Our target is a lipoyl-binding domain-containing protein from Bacillaceae, or possibly one domain of it: MFEEMITSPYQGIVHEVLISEETRIYEWEPLFLIKDEAGELFPVKMGVSGEIQSLEVEKGDTVIPGMVLAFVKEELVISACD

And here is the 77-residue minibinder we start from: NNNGALSMSPEEMERLLDEVERAGEEGDEERLEELRERVARLNAAARESGASPEIKYFLRDLSRLIFKKLRAIRAAQ

Let's begin with the site. The binder's second helix lies against a loop of the target running from Ile64 to Met67. Along that helix, Glu37 rests on the target's Ile64, Ala40 nestles into the loop, and Ala44 meets Pro65. The binder's Asn43 hydrogen bonds to the backbone of Gly66, and its Arg47 hydrogen bonds to Thr7. The third helix presents Arg60, Arg64 and Phe67 to a neighbouring patch of the target, where the acidic Glu3 and Glu56 mix with the hydrophobic Met5 and Phe71.

Keep in mind that every structure and binding outcome here is a computer prediction, and none has been measured. Each mutant is made from, and compared with, the best design up to that point, which I'll call the parent sequence.

We start in the second helix, with Ala40 to Leu. With this mutation, the modelled complex seems far more loosely bound. Alanine's methyl group fits against the target's Ile64, Gly66 and Met67, whereas the leucine mutant cannot be placed on the target with any confidence. Glycine has no side chain and lets a helix come very close, so my inference is that leucine has no room.

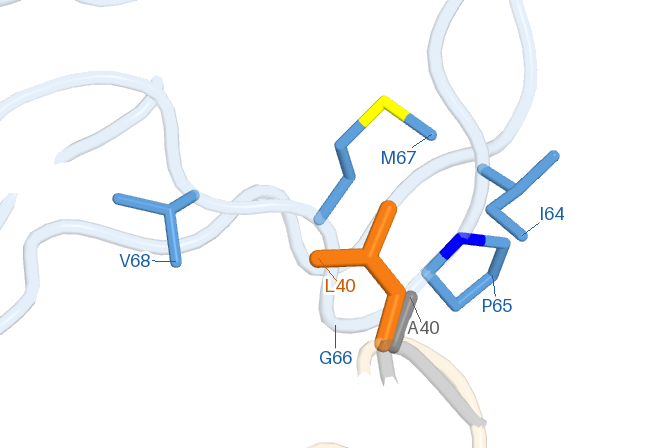
Ala40 to Leu, laid onto the parent's pose, with the old side chain in gray, the new one in orange and target residues Ile64 to Val68 in blue. Each close-up shows one of several predicted models, with close polar atoms joined by dashes; the text follows the consensus of the predictions, so the two can differ.

Now take Ala40 to Gly. According to the prediction, this mutant binds far worse than the parent sequence. The methyl group that touched the target's loop is gone, and again no reliable binding position emerges. Crowding can't be the reason here. More likely, glycine leaves a gap against the loop, and its flexibility may also weaken the helix.

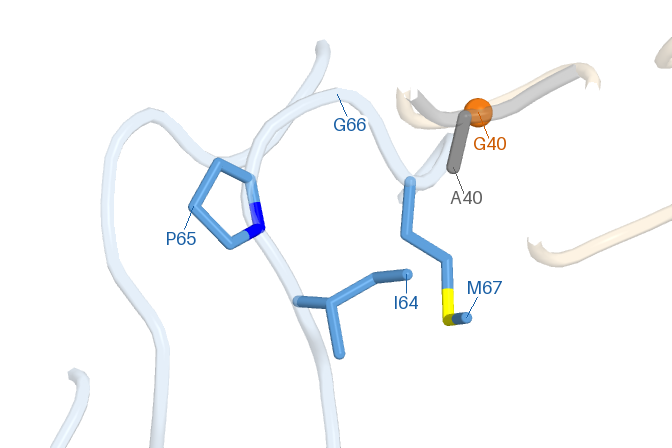
Ala40 to Gly, laid onto the parent's pose, beside target residues Ile64, Pro65, Gly66 and Met67.

Over in the third helix, Leu59 to Glu is predicted to be detrimental to binding. The leucine only grazes the target's Met5, and the glutamate does the same, so the contacts don't explain the loss. Perhaps the leucine helps hold the binder's own helices together, a job that a charged side chain would do poorly.

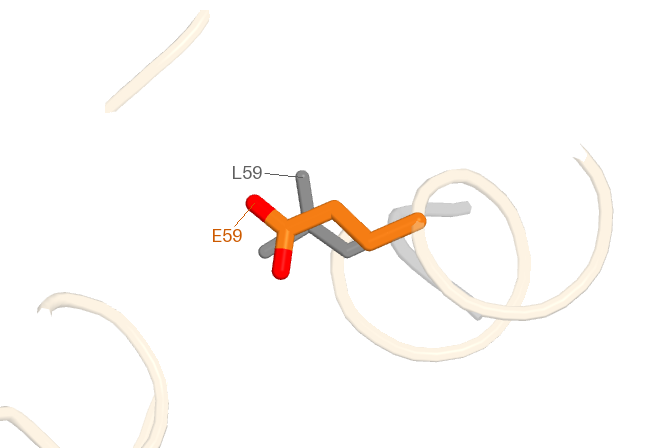
Leu59 to Glu, with no target residue near enough to be drawn.

Back at position 40, we try Ala40 to Glu, and the computed complex seems much more loosely bound. Where alanine sat snugly against the target's Ile64, Gly66 and Met67, we now have no trustworthy arrangement to inspect. Glutamate brings both bulk and charge to a close, largely nonpolar contact, and either could be the trouble. Our parent sequence is still the starting design.

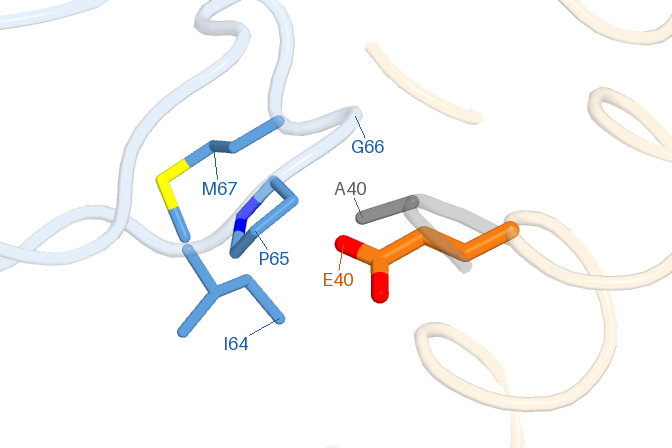
Ala40 to Glu, with target residues Ile64 through Met67.

Next comes a pair of mutations in the third helix, Arg60 to Lys and Arg71 to Lys. The prediction has this mutant binding better than the parent sequence. Like the arginine before it, Lys60 hydrogen bonds to the backbone of the target's Glu3 and lies against Met5, although it no longer packs against Glu3. Position 71 makes no lasting contact with either side chain.

Both swaps keep a positive charge while making the side chain slimmer. The contacts offer no clear reason for the gain, and we can't assign it to either mutation alone. We carry both forward in the new parent sequence.

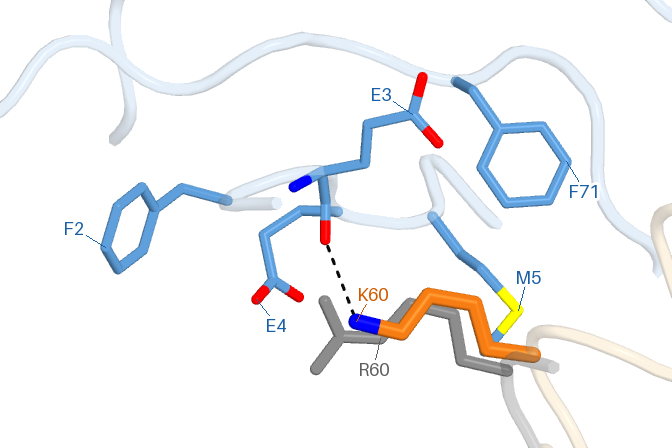
Arg60 to Lys, with target residues Phe2 through Met5 and Phe71.

Applied to this new parent, Lys60 to Gln is predicted to be strongly detrimental. Glutamine still touches the target's Met5 and also reaches Phe71, but the hydrogen bond to the Glu3 backbone disappears. So does a positive charge near the target's Glu3 and Glu4. It appears that packing alone is not enough at this position.

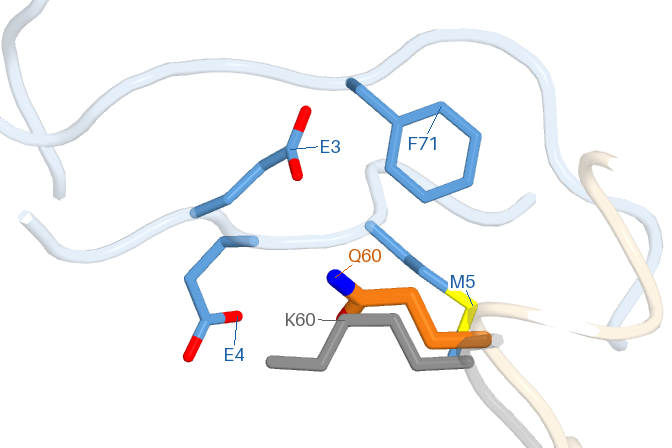
Lys60 to Gln, with target residues Glu3, Glu4, Met5 and Phe71.

What about Lys60 to Arg together with Lys69 to His? With these mutations, the modelled complex seems about as tightly bound as before. Arginine keeps the hydrogen bond to the target's Glu3 backbone and the contact with Met5, while position 69, further along the third helix, has no steady partner on the target either way. This suggests that either basic residue can serve at 60, and it cautions us against crediting the earlier gain to Lys60 alone. The parent sequence stays as it is.

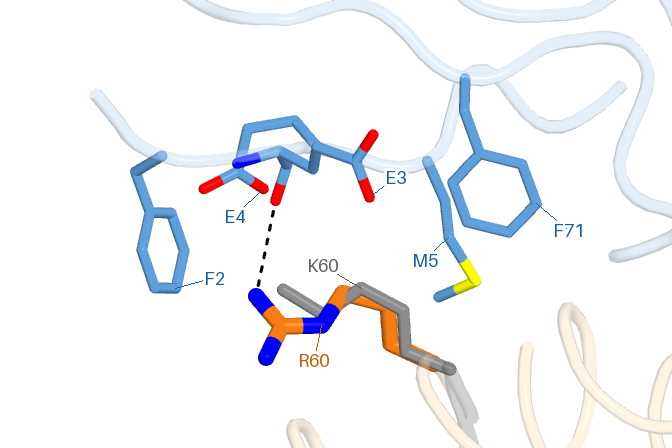
Lys60 to Arg, with target residues Phe2, Glu3, Glu4, Met5 and Phe71.

One helical turn on from position 60, we change Arg64 to Ile. This mutant is predicted to bind far worse than the parent sequence. The arginine forms a salt bridge with the target's Glu3 and leans on Phe71, and with isoleucine the binder finds no dependable placement. A short, branched hydrocarbon cannot make that salt bridge, and it probably offers too little surface to make up the difference.

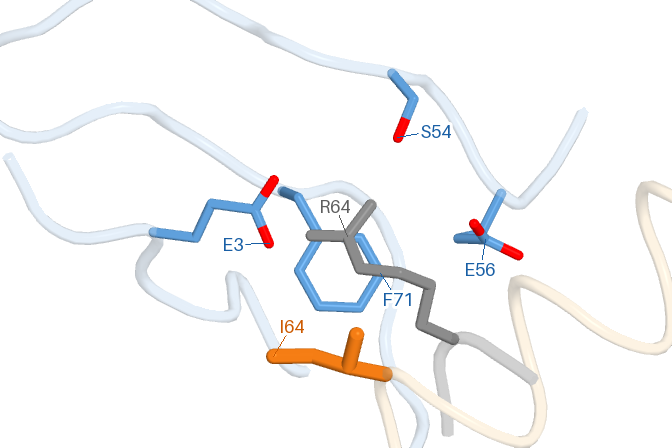
Arg64 to Ile, with target residues Glu3, Ser54, Glu56 and Phe71.

Now we reverse a charge, with Lys60 to Glu, and the predicted effect on binding is severely detrimental. The contact between position 60 and the target's Met5 survives, but the hydrogen bond to the Glu3 backbone goes, and the new carboxylate sits close to the target's Glu4. Elsewhere, the binder's Asn43 loses touch with Met5. A carboxylate can't donate the hydrogen bond that lysine did, and repulsion between the acids plausibly adds to the cost.

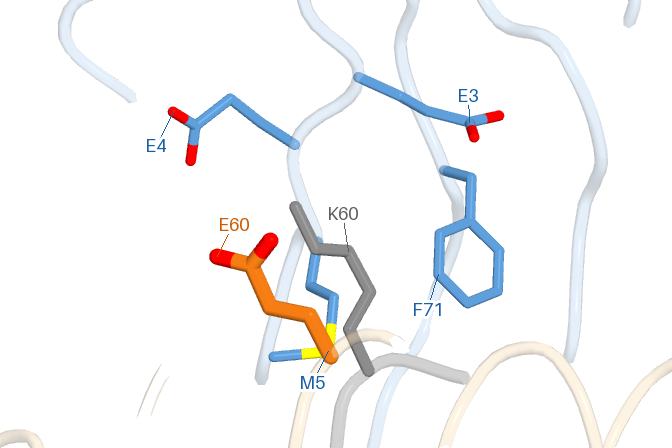
Lys60 to Glu, with target residues Glu3, Glu4, Met5 and Phe71.

Suppose we combine Lys60 to Glu with Ser63 to Ala. In the prediction, the complex seems far more loosely bound than with the parent sequence. Glu60 again rests on the target's Met5 without the backbone hydrogen bond. Ser63, on the same helix, only brushes the target's Met5, Glu56 and Val68, and alanine brushes just Val68. The glutamate is enough to cause a large loss by itself, so all we learn about the alanine is that it doesn't rescue it.

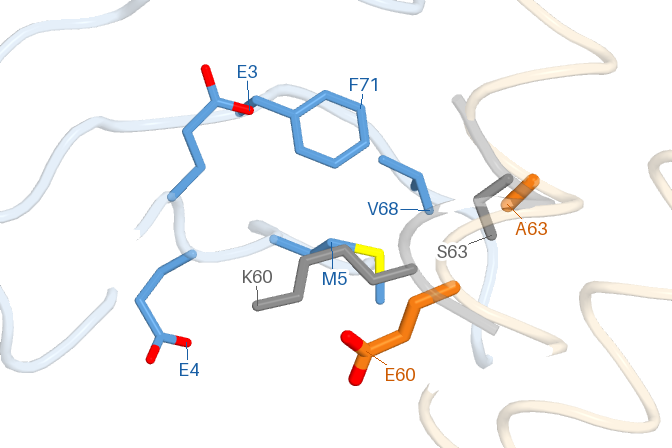
Lys60 to Glu and Ser63 to Ala, with target residues Glu3, Glu4, Met5, Val68 and Phe71.

Here is a mutant that alters both contact helices, Ala40 to Asn with Phe67 to Glu. According to the prediction, it binds much worse than the parent sequence. In the parent, Ala40 fits the target's loop and Phe67 lies against the target's Glu56, but the mutant has no convincing bound structure. Asparagine may crowd the loop, and glutamate may be repelled by Glu56. We can't separate the two effects.

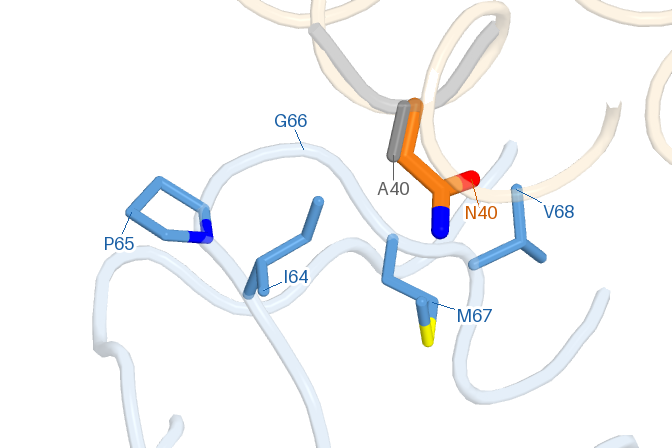
Ala40 to Asn, laid onto the parent's pose, beside target residues Ile64 through Val68.

Applied together, Ala40 to Glu and Arg64 to Val are predicted to be highly detrimental. We give up the small side chain at the loop along with the arginine that engages the target's Glu3 and Phe71, and the binder's position becomes uncertain. Since glutamate at 40 is already very costly in the starting design, this tells us little about the valine.

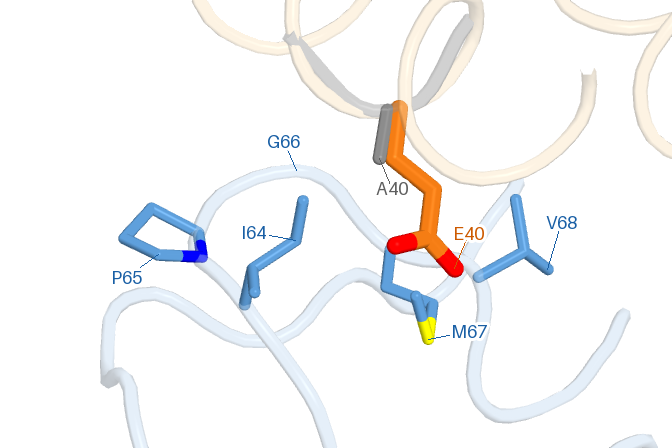
Ala40 to Glu, laid onto the parent's pose, beside target residues Ile64, Pro65, Gly66 and Met67.

Now consider Arg64 to Phe. With this mutation, the computed complex seems roughly as tightly bound as the parent's. The salt bridge to the target's Glu3 is lost, but the ring keeps the contact with Phe71 and adds one with Met1. The binder's Lys60 and Asp61 also gain hydrogen bonds to the backbone of Met1. So the salt bridge is apparently replaceable, if aromatic packing and new hydrogen bonds compensate for it. With no clear gain, we keep Arg64.

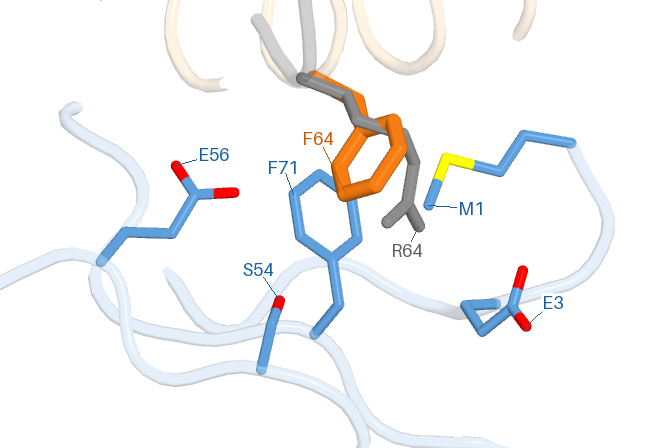
Arg64 to Phe, with target residues Met1, Glu3, Ser54, Glu56 and Phe71.

Returning to the second helix, we change Asn43 to Phe. The prediction has this mutant binding far worse than the parent sequence. Asparagine touches the target's Met5 and Gly66 and hydrogen bonds to the Gly66 backbone. Phenylalanine can't make that bond, and it settles against Met5 and Val68 as the whole binder shifts.

In the new position, the binder's Arg36 forms a salt bridge with the target's Asp61, while its Arg41 and Arg47 meet Ile64 and Met5, respectively. But Arg36 leaves Met67, Ala40 leaves Gly66, and Lys60 loses its hydrogen bond to Glu3. I read this as a sign that Asn43 helps hold the binder in register, and that the new contacts don't repay what is lost.

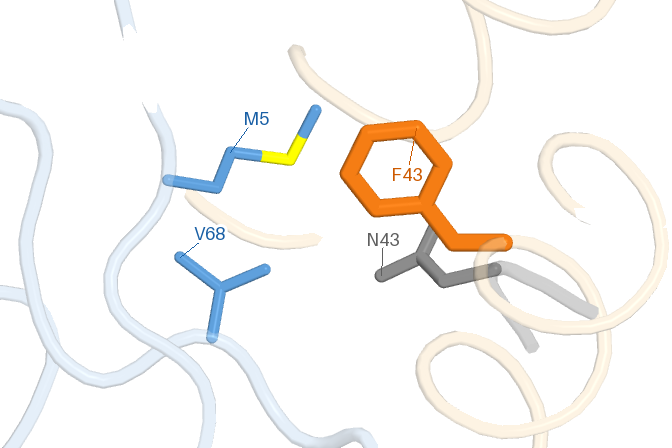
Asn43 to Phe, with the parent binder laid onto the new pose, beside target residues Met5 and Val68.

Applied to the same parent, Arg64 to Leu is predicted to be strongly detrimental to binding. Leucine keeps the contact with the target's Phe71, but it loses the salt bridge to Glu3 and picks up nothing in exchange. Compare that with phenylalanine, which also reaches Met1. Simply being hydrophobic does not seem to be enough here.

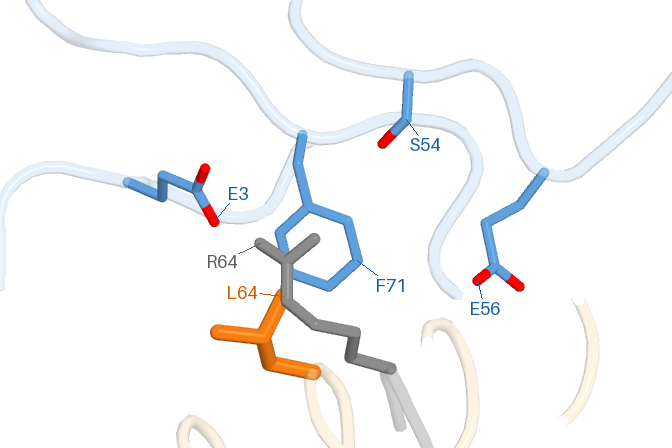
Arg64 to Leu, with target residues Glu3, Ser54, Glu56 and Phe71.

A turn further along the third helix, we change Phe67 to Leu, and the modelled complex seems more tightly bound. Leucine holds on to the contact with the target's Glu56 and adds one with Val68, a natural partner for an aliphatic side chain. Meanwhile the binder's Lys71, which had no steady partner, forms a salt bridge with Glu56. The smaller side chain may fit this surface better and give the lysine room to approach. We carry this mutation forward.

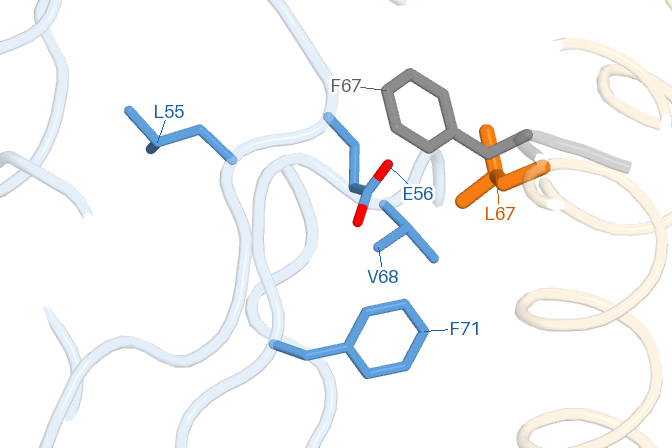
Phe67 to Leu, with target residues Leu55, Glu56, Val68 and Phe71.

That gives us the best design of the series, which carries Arg60 to Lys, Phe67 to Leu and Arg71 to Lys. It is predicted to bind far better than the starting design, and its interface is modelled with confidence. In that structure, the binder's Lys60 also forms a salt bridge with the target's Glu4.

Here is its sequence: NNNGALSMSPEEMERLLDEVERAGEEGDEERLEELRERVARLNAAARESGASPEIKYFLKDLSRLILKKLKAIRAAQ

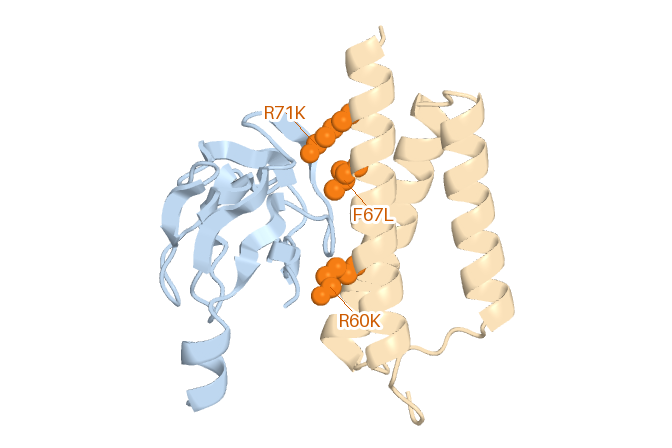
The whole final complex, with the target in pale blue, the binder in pale orange and the side chains that differ from the start as orange spheres.

So what does this target want from a binder? On the second helix, the predictions favor a close fit to the target's loop. That means alanine at 40, where both glycine and the larger residues tried fare badly, and asparagine at 43 to hydrogen bond to the Gly66 backbone. The binder's Arg36, Glu37, Ala44 and Arg47 complete that face, though no mutant tests them.

On the third helix, the predictions favor lysine or arginine at 60, facing the target's Glu3 and Glu4. At 64 they favor arginine, with phenylalanine about as good. They prefer leucine to phenylalanine at 67, against the target's Val68, with a lysine at 71 to pair with Glu56. And they steer us away from resizing Ala40, from a bulky ring at 43, from glutamate in place of Leu59, from removing or reversing the positive charge at 60, and from branched aliphatic side chains at 64.